# Shaping a nanobody for a Lactobacillales antitoxin

How can a binder grip a surface that mixes charged, polar and oily groups? This site, on the antitoxin component of a Lactobacillales toxin-antitoxin system, sets aspartates and arginines beside aromatic rings and leucines, across loops and helices. Covering oily groups pays, but burying a charge without a partner is costly.

Target sequence: MVNFKEELMELLVDLLGILSEHKQRHNVNYFIETLKNMIAIIQNIENLEIPNECIEQLRKMYKSMFFPRDGLSDFYILDSDATYMTKCNTQFSSLLNRIDALLEE

Starting nanobody: EVQLVESGGGLVQPGGSLRLSCAASGVTFSNSIMGWFRQAPGKGREFVATHHLLRGGSRTNYADSVKGRFTISRDNAGNSVYLQMNSLRAEDTAVYYCLFVRKASPGSYDRNPYWGQGTQVTVSS

Here is the predicted structure of the unmutated complex.
Amino acid sequence: MVNFKEELMELLVDLLGILSEHKQRHNVNYFIETLKNMIAIIQNIENLEIPNECIEQLRKMYKSMFFPRDGLSDFYILDSDATYMTKCNTQFSSLLNRIDALLEE
Amino acid sequence: EVQLVESGGGLVQPGGSLRLSCAASGVTFSNSIMGWFRQAPGKGREFVATHHLLRGGSRTNYADSVKGRFTISRDNAGNSVYLQMNSLRAEDTAVYYCLFVRKASPGSYDRNPYWGQGTQVTVSS
């Protein structure tokens, strides 16, 4: 079973990838930089477990991406193919829900 | 539950106009996306237009093939979306589907679209 630190890292990397691939008409710069900073924090943790102070910092950084206008809550992948569009947005939604669940533990 | 009721389809000659309507019911729709996709015979469902209701304004998107001819609009309450289709062409013949995507929130993201049952638009001389 993947430990908490490894699972969170994988989810953040995957979210970074989706945002980088599907920029479209969104300004994703803040999301990308925030995710890179979160990843760097986790990479610098020597222990297998993330200290509580770091979890609180990561949680605040994650929540900061959900600002009221064009934050992550408003991000939506548009594509000319409805099936592909639905697949991408389902993956995106799953990543956001799983990251939120891990950080709220 | 979100329910989408579409209307306004029909048979029209090339160069004509139609106005599609879609009424959404079920929940509050602030910061939501409504829009239209279409499916021509033998093809997949393709993007036509979206209206994204945002805090402090809105954003619209159009497929290149309909820009300048189609206009998407939404009522002030955000419960209905309309597609004004002008200068219709034979290639616009399709079933038009209304789309609704609700605002997501932390811990409750679901960006899967709700689809209407579709309304047929036929452009034929």
């Amino acid at each position: 079973m993947v430990n908490f630190k490894e699972e969170l890292m994988e989810l953040l990397v995957d979210l970074l990838g989706i945002l980088s691939e599907h920029k479209q008409r969104h300004n994703v710069n803040y999301f990308i930089e925030t995710l890179k900073n979160m990843i760097a924090i986790i990479q610098n943790i020597e222990n297998l477990e993330i200290p509580n102070e770091c979890i609180e910092q990561l949680r605040k950084m994650y929540k900061s991406m959900f600002f009221p206008r064009d934050g992550l809550s408003d991000f939506y992948i548009l594509d000319s193919d409805a099936t592909y569009m639905t697949k991408c947005n389902t993956q995106f939604s799953s990543l956001l829900n799983r990251i939120d669940a891990l950080l709220e533990e | 539950e979100v329910q989408l009721v579409e209307s306004g389809g029909g048979l029209v000659q090339p160069g004509g106009s139609l106005r599609l309507s879609c009424a959404a019911s079920g929940v509050t729709f602030s910061n939501s996306i409504m829009g239209w996709f279409r499916q021509a015979p033998g093809k997949g469902r393709e993007f036509v237009a979206t209206h994204h209701l945002l805090r402090g304004g809105s954003r619209t998107n159009y497929a290149d093939s309909v820009k300048g001819r189609f206009t998407i609009s939404r009522d002030n309450a955000g419960n209905s979306v309309y597609l004004q289709m002008n200068s219709l062409r034979a290639e616009d013949t399709a079933v038009y589907y209304c789309l609704f995507v609700r605002k997501a929130s932390p811990g409750s993201y679901d960006r899967n679209p709700y689809w209407g049952q579709g309304t047929q638009v036929t452009v034929s001389s």

All structures and outcomes here are predictions, with no binding experiment behind them. Numbering is sequential along each chain rather than by an antibody scheme. Every change is in the binder, and each design is built from and compared with the best design so far.

## 1. G107S and D110L

In CDR3, G107 grazes target N97 and D100, while D110 grazes target S93. What happens to binding with G107S and D110L?

Prediction: It probably deteriorates. No reliable bound structure emerges. The loop may need glycine's flexibility or a polar residue at 110, but the pair cannot be separated.

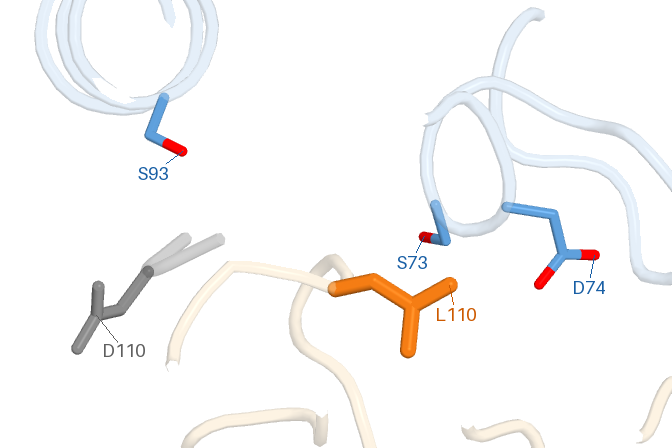
D110L near target S73, D74 and S93, overlaid on the earlier pose, with the old side chain gray, the new orange and target residues blue. Here and below, any dashes link polar atoms that lie close in one sampled model; the discussion ignores those that don't recur across predictions.

## 2. I33Y, Y109E and D110L

I33 in CDR1 rests against target Y76. Y109 in CDR3 contacts target S73, S93, L96 and N97, and D110 grazes S93. How does a design with I33Y, Y109E and D110L compare?

Prediction: It probably underperforms, and its placement is uncertain. Replacing a ring with a charge beside target L96 is one plausible cost.

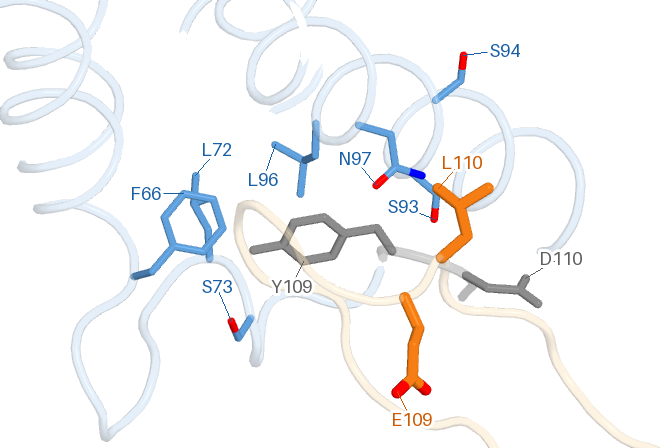
Y109E and D110L overlaid on the earlier pose, near target F66, S93, L96 and N97.

## 3. F29S, H52R and R55G

F29 in CDR1 makes no lasting contact. In CDR2, H52 meets target D74, and R55 meets target P68 and R69. Would F29S, H52R and R55G make binding worse or better?

Prediction: Worse. Arginine might seem a natural partner for target D74, but no dependable pose forms to show such a pairing or explain the loss.

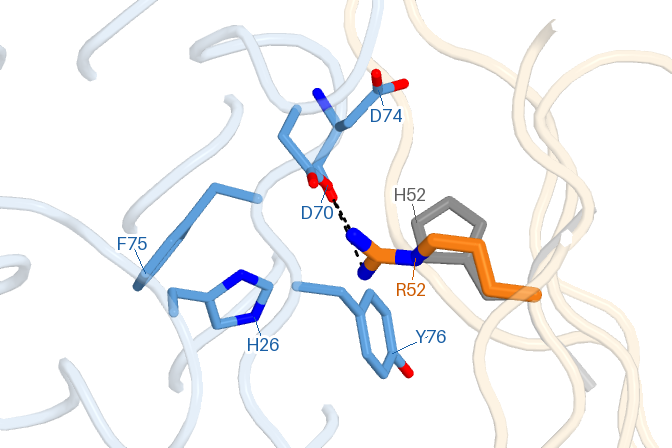
H52R with target D70, D74 and Y76.

## 4. G56K and S108V

G56 in CDR2 makes a backbone hydrogen bond with target R69, as S108 in CDR3 does with target N97. Are G56K and S108V likely to gain or lose affinity?

Prediction: Likely to lose it, with the docking unresolved. Lysine could repel target R69, though valine may also contribute.

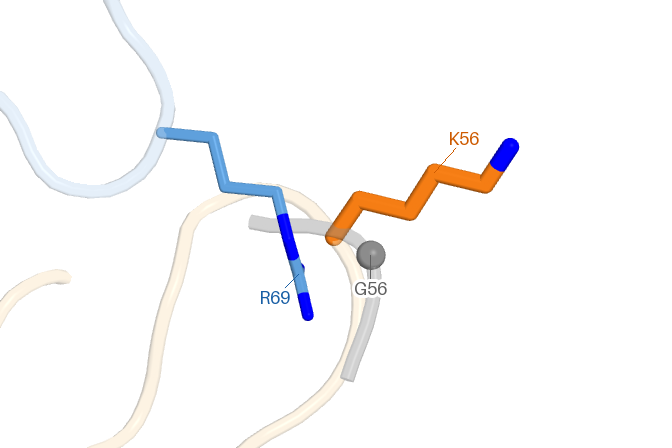
G56K beside target R69.

## 5. L54Y, L99F and S105N

L54 in CDR2 lies against target R69 and D74. In CDR3, L99 and S105 skim target M85 and S73, respectively. What happens with L54Y, L99F and S105N?

Prediction: Binding probably weakens. Each side chain grows, so crowding is possible, but the pose is too uncertain to tell.

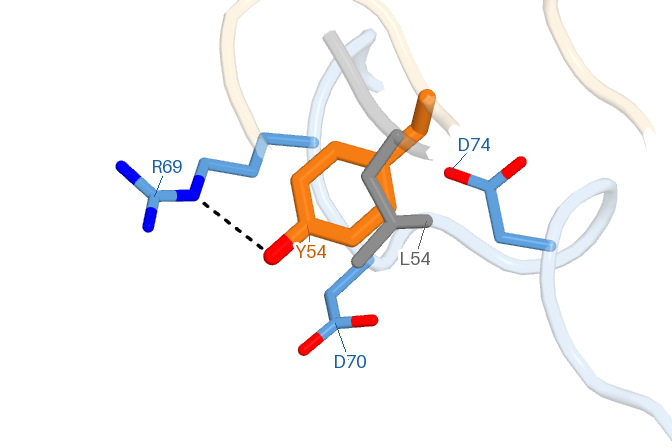
L54Y with target R69, D70 and D74.

## 6. G56P

G56 offers target R69 a backbone hydrogen bond but no side chain. How does G56P measure up?

Prediction: It probably outperforms the best design so far, and is kept. Proline's ring rests on target R69 in place of that bond and may steady CDR2. Elsewhere, Y109 gains contact with target D100, while S108 loses its bond to target N97.

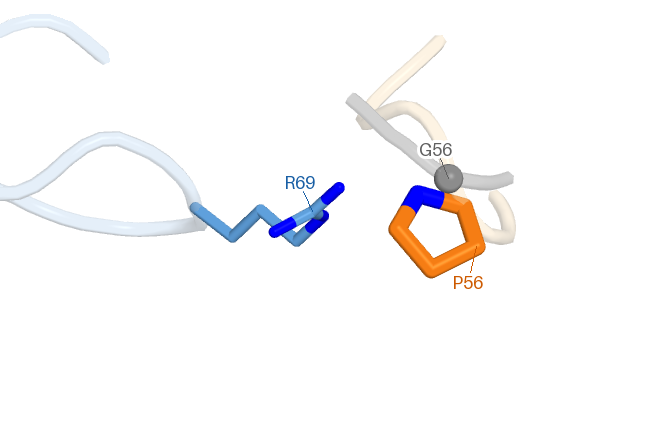
G56P beside target R69.

## 7. P56T, R59K and Y109F

P56 leans on target R69. R59 in CDR2 touches target R25 and forms a salt bridge with D70. Y109 spans target F66, S93, L96, N97 and D100. Would P56T, R59K and Y109F help or hurt?

Prediction: They hurt badly, leaving no trustworthy pose. The changes look mild, yet they remove both the helpful proline and tyrosine's hydroxyl. Their separate costs are unknown.

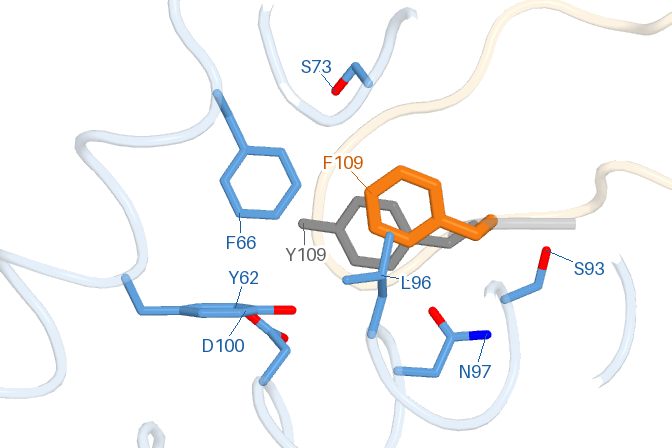
Y109F with target F66, L96, N97 and D100.

## 8. R111W and P113E

In CDR3, R111 lies on target Y76 and hydrogen-bonds to the backbone of target S73 and F75. P113 only brushes target Y76 and T86. Is affinity likely to rise or fall with R111W and P113E?

Prediction: Likely to rise greatly, and both changes are kept. W111 covers target D74 and Y76, while E113 hydrogen-bonds to target Y76 and T86. A broad ring and a hydroxyl-binding carboxylate plausibly share the gain. Y109 and D110 also gain hydrogen bonds, to target D100 and N97 respectively.

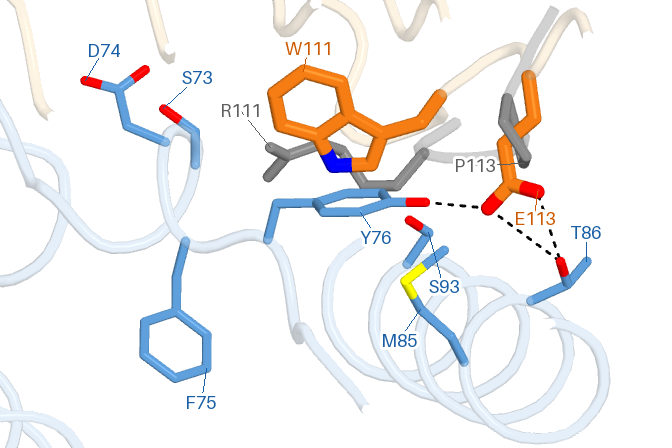
R111W and P113E with target D74, Y76 and T86.

## 9. I33L and W111N

I33 and W111 both touch target Y76, and W111 also covers target D74. What happens with I33L and W111N?

Prediction: Binding probably deteriorates sharply. Both new residues still reach target Y76, and N111 makes a backbone hydrogen bond with target S93, but its D74 contact is gone. Losing the large ring is the likelier cause, though leucine is not tested alone.

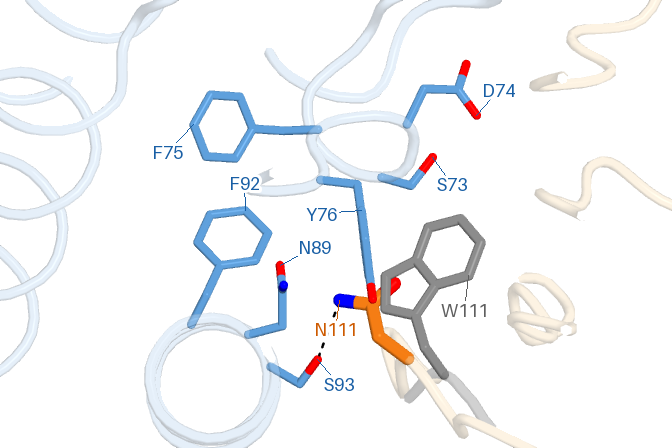
W111N with target D74, Y76 and S93.

## 10. Y109W

Y109 nestles among target F66, S73, L96, N97 and D100, hydrogen-bonding to D100. How does Y109W compare?

Prediction: It probably underperforms. Tryptophan keeps the same neighbours but loses the hydrogen bond to target D100, suggesting that tyrosine's hydroxyl matters more than extra ring area.

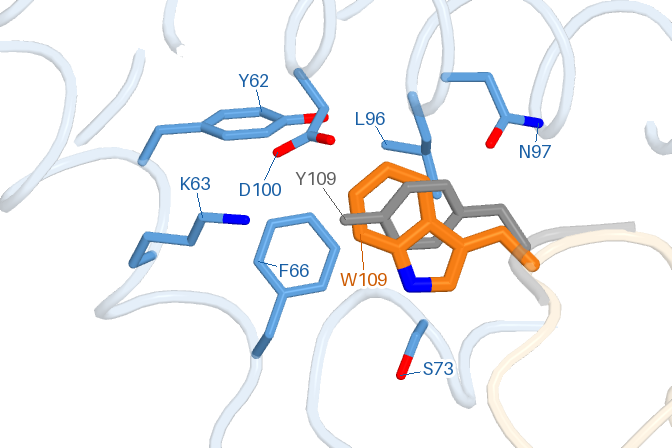
Y109W with target F66, L96 and D100.

## 11. G57A

G57 in CDR2 has no consistent target contact. Would G57A make binding worse or better?

Prediction: Neither. Alanine also stays clear of the target, so the loop seems to tolerate a methyl group without benefiting. Glycine stays.

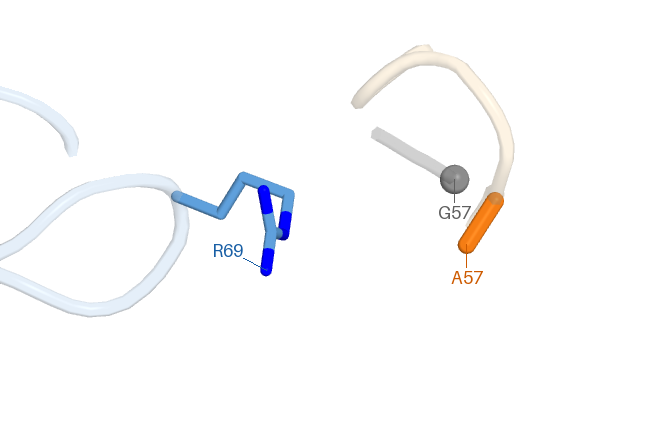
G57A with target R69.

## 12. T50W and E113Y

T50 in CDR2 skims target L78, and E113 hydrogen-bonds to target Y76 and T86. Are T50W and E113Y likely to gain or lose affinity?

Prediction: Likely to lose it. W50 reaches target L78 and M85, and Y113 keeps the Y76 bond but not the T86 bond. R59 also loses its salt bridge, and framework N61 its contact with target L78. The added bulk may displace neighbouring contacts.

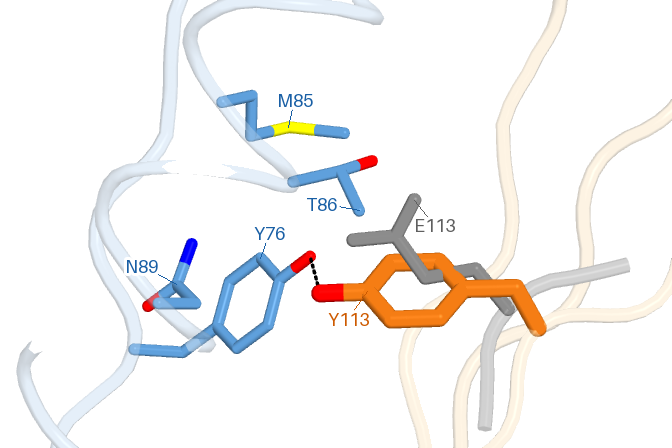
E113Y with target Y76 and T86.

## 13. R59D and Y109A

R59 pairs with target D70, while Y109 fills the space around target F66, L96 and D100. What happens with R59D and Y109A?

Prediction: Binding probably falls steeply. D59 finds a new salt bridge with target R25, but A109 retains only target L96 and a backbone bond with S93. The missing ring and hydroxyl probably outweigh the new charge pair.

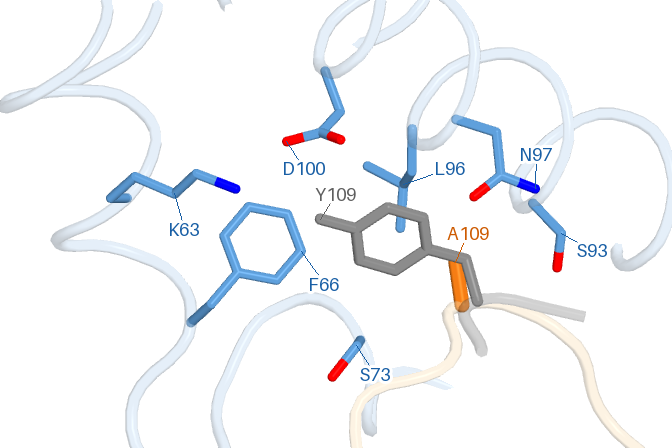
Y109A with target F66, S93, L96 and D100.

## 14. L54F and Y109P

L54 now just brushes target R69 and D70, and Y109 reaches from target F66 to D100. How do L54F and Y109P fare?

Prediction: They probably underperform by a wide margin. F54 hardly engages the target. P109 touches target L96 and N97 but loses F66, S73 and D100, presumably because it lacks tyrosine's reach.

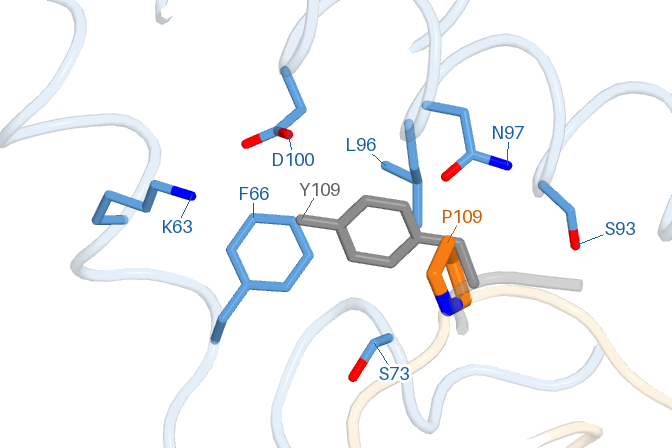
Y109P with target F66, L96, N97 and D100.

## 15. L54F and Y109W

Again, L54 sits loosely by target R69 and D70, and Y109 bonds to target D100. Would L54F with Y109W be worse or better?

Prediction: Worse. F54 now meets target D70 and D74, but W109 again lacks the D100 hydrogen bond. The milder loss than in design 14 suggests that a large ring at 109 preserves part of the grip.

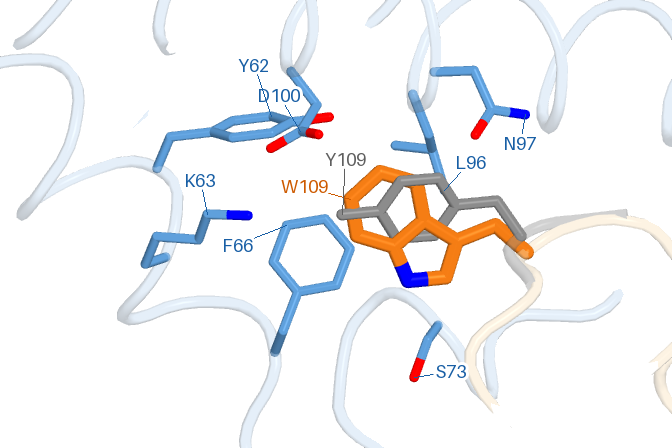
Y109W with target F66, S73, L96 and D100.

## 16. L54H and W111M

L54 skims target R69 and D70, while W111 covers target D74 and Y76. Are L54H and W111M likely to gain or lose affinity?

Prediction: Likely to lose a great deal, with no convincing pose. Flexible methionine may be a poor substitute for a flat ring, echoing design 9, though histidine could share the blame.

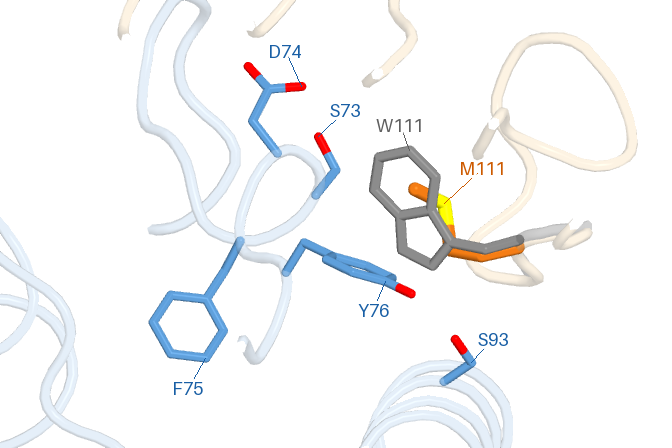
W111M with target D74 and Y76.

## 17. T50S, R59I and D110E

T50 grazes target L78, R59 pairs with target D70, and D110 hydrogen-bonds to target N97. What happens with T50S, R59I and D110E?

Prediction: Binding probably improves, and all three are kept. S50 settles against target L78, I59 rests on target R25, and E110 keeps the N97 bond while reaching target S93. The D70 salt bridge appears dispensable here. Removing a positive charge near target R25 may help, but no change is isolated.

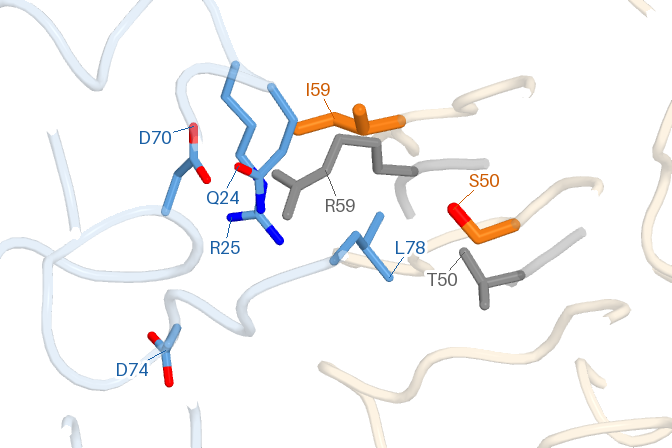
R59I and T50S with target R25, D70 and L78.

## 18. S50G and V101I

S50 touches target L78, and V101 in CDR3 touches target Y76. How do S50G and V101I compare with the best design so far?

Prediction: They probably match it, and are not kept. G50 loosens the contact with target L78 and I101 maintains that with Y76. The effects may be small or may cancel.

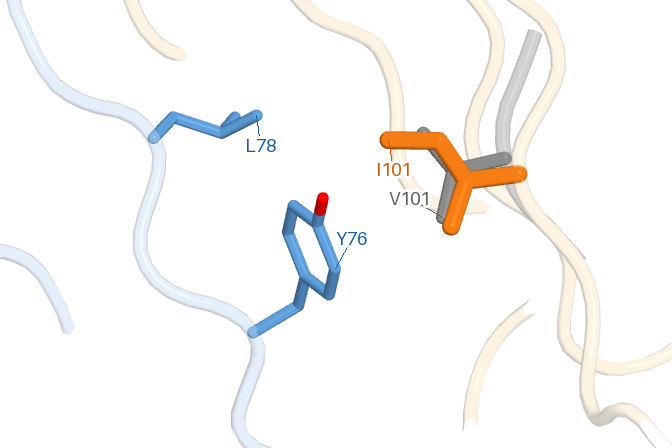
V101I with target Y76 and L78.

## 19. E113R

E113 hydrogen-bonds to target Y76 and T86. Would E113R make binding worse or better?

Prediction: Worse. Arginine only skims target Y76, T86, N89 and T90, and both bonds vanish. Glutamate's shape and ability to accept hydrogen bonds seem better suited to these hydroxyls.

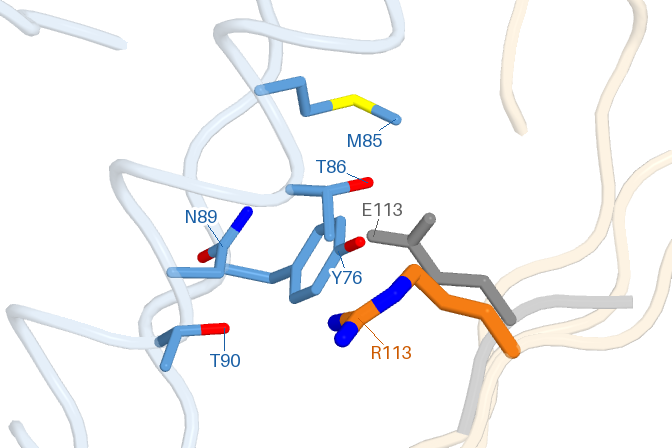
E113R with target Y76, T86, N89 and T90.

## What the predictions favor

Design 17 is the best overall, carrying T50S, G56P, R59I, D110E, R111W and P113E. It is predicted to bind far better than the start, with a confidently modelled interface.

Final sequence: EVQLVESGGGLVQPGGSLRLSCAASGVTFSNSIMGWFRQAPGKGREFVASHHLLRPGSITNYADSVKGRFTISRDNAGNSVYLQMNSLRAEDTAVYYCLFVRKASPGSYEWNEYWGQGTQVTVSS

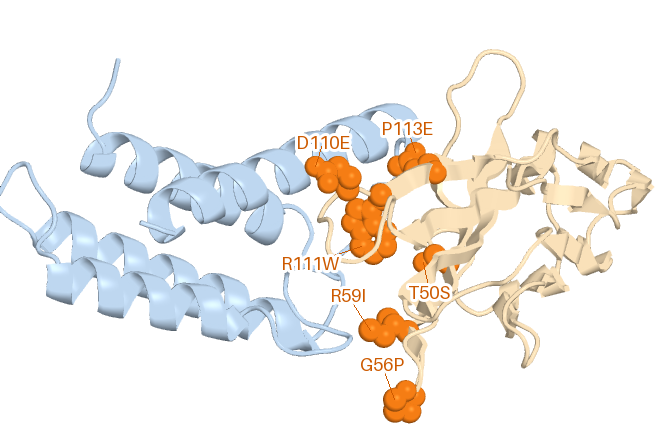
The final complex, with the target pale blue, the binder pale orange and side chains that differ from the start as orange spheres.

The predictions favor an interface led by CDR3. Position 109 suits tyrosine, with its ring against target F66 and L96 and its hydroxyl available to D100. Target Y76 is surrounded by the binder's broad W111 ring, aliphatic I33 and V101, and E113, which also bonds to target T86. An acidic residue at 110 serves target N97.

In CDR2, the predictions favor proline at 56 against target R69. Small serine at 50 and uncharged isoleucine at 59 fit beside target L78 and R25, though their evidence is shared with D110E. Framework F37, R45, F47 and W115, never varied, hold the stretch around target S80, A82 and M85.

The predictions argue against replacing Y109 or reversing the charge at 113. From combined changes, they also caution against shrinking W111, placing leucine at 110 or adding bulk at 50. A new salt bridge or extra contact is no guarantee of gain when it comes at the expense of a well-placed ring or hydrogen bond.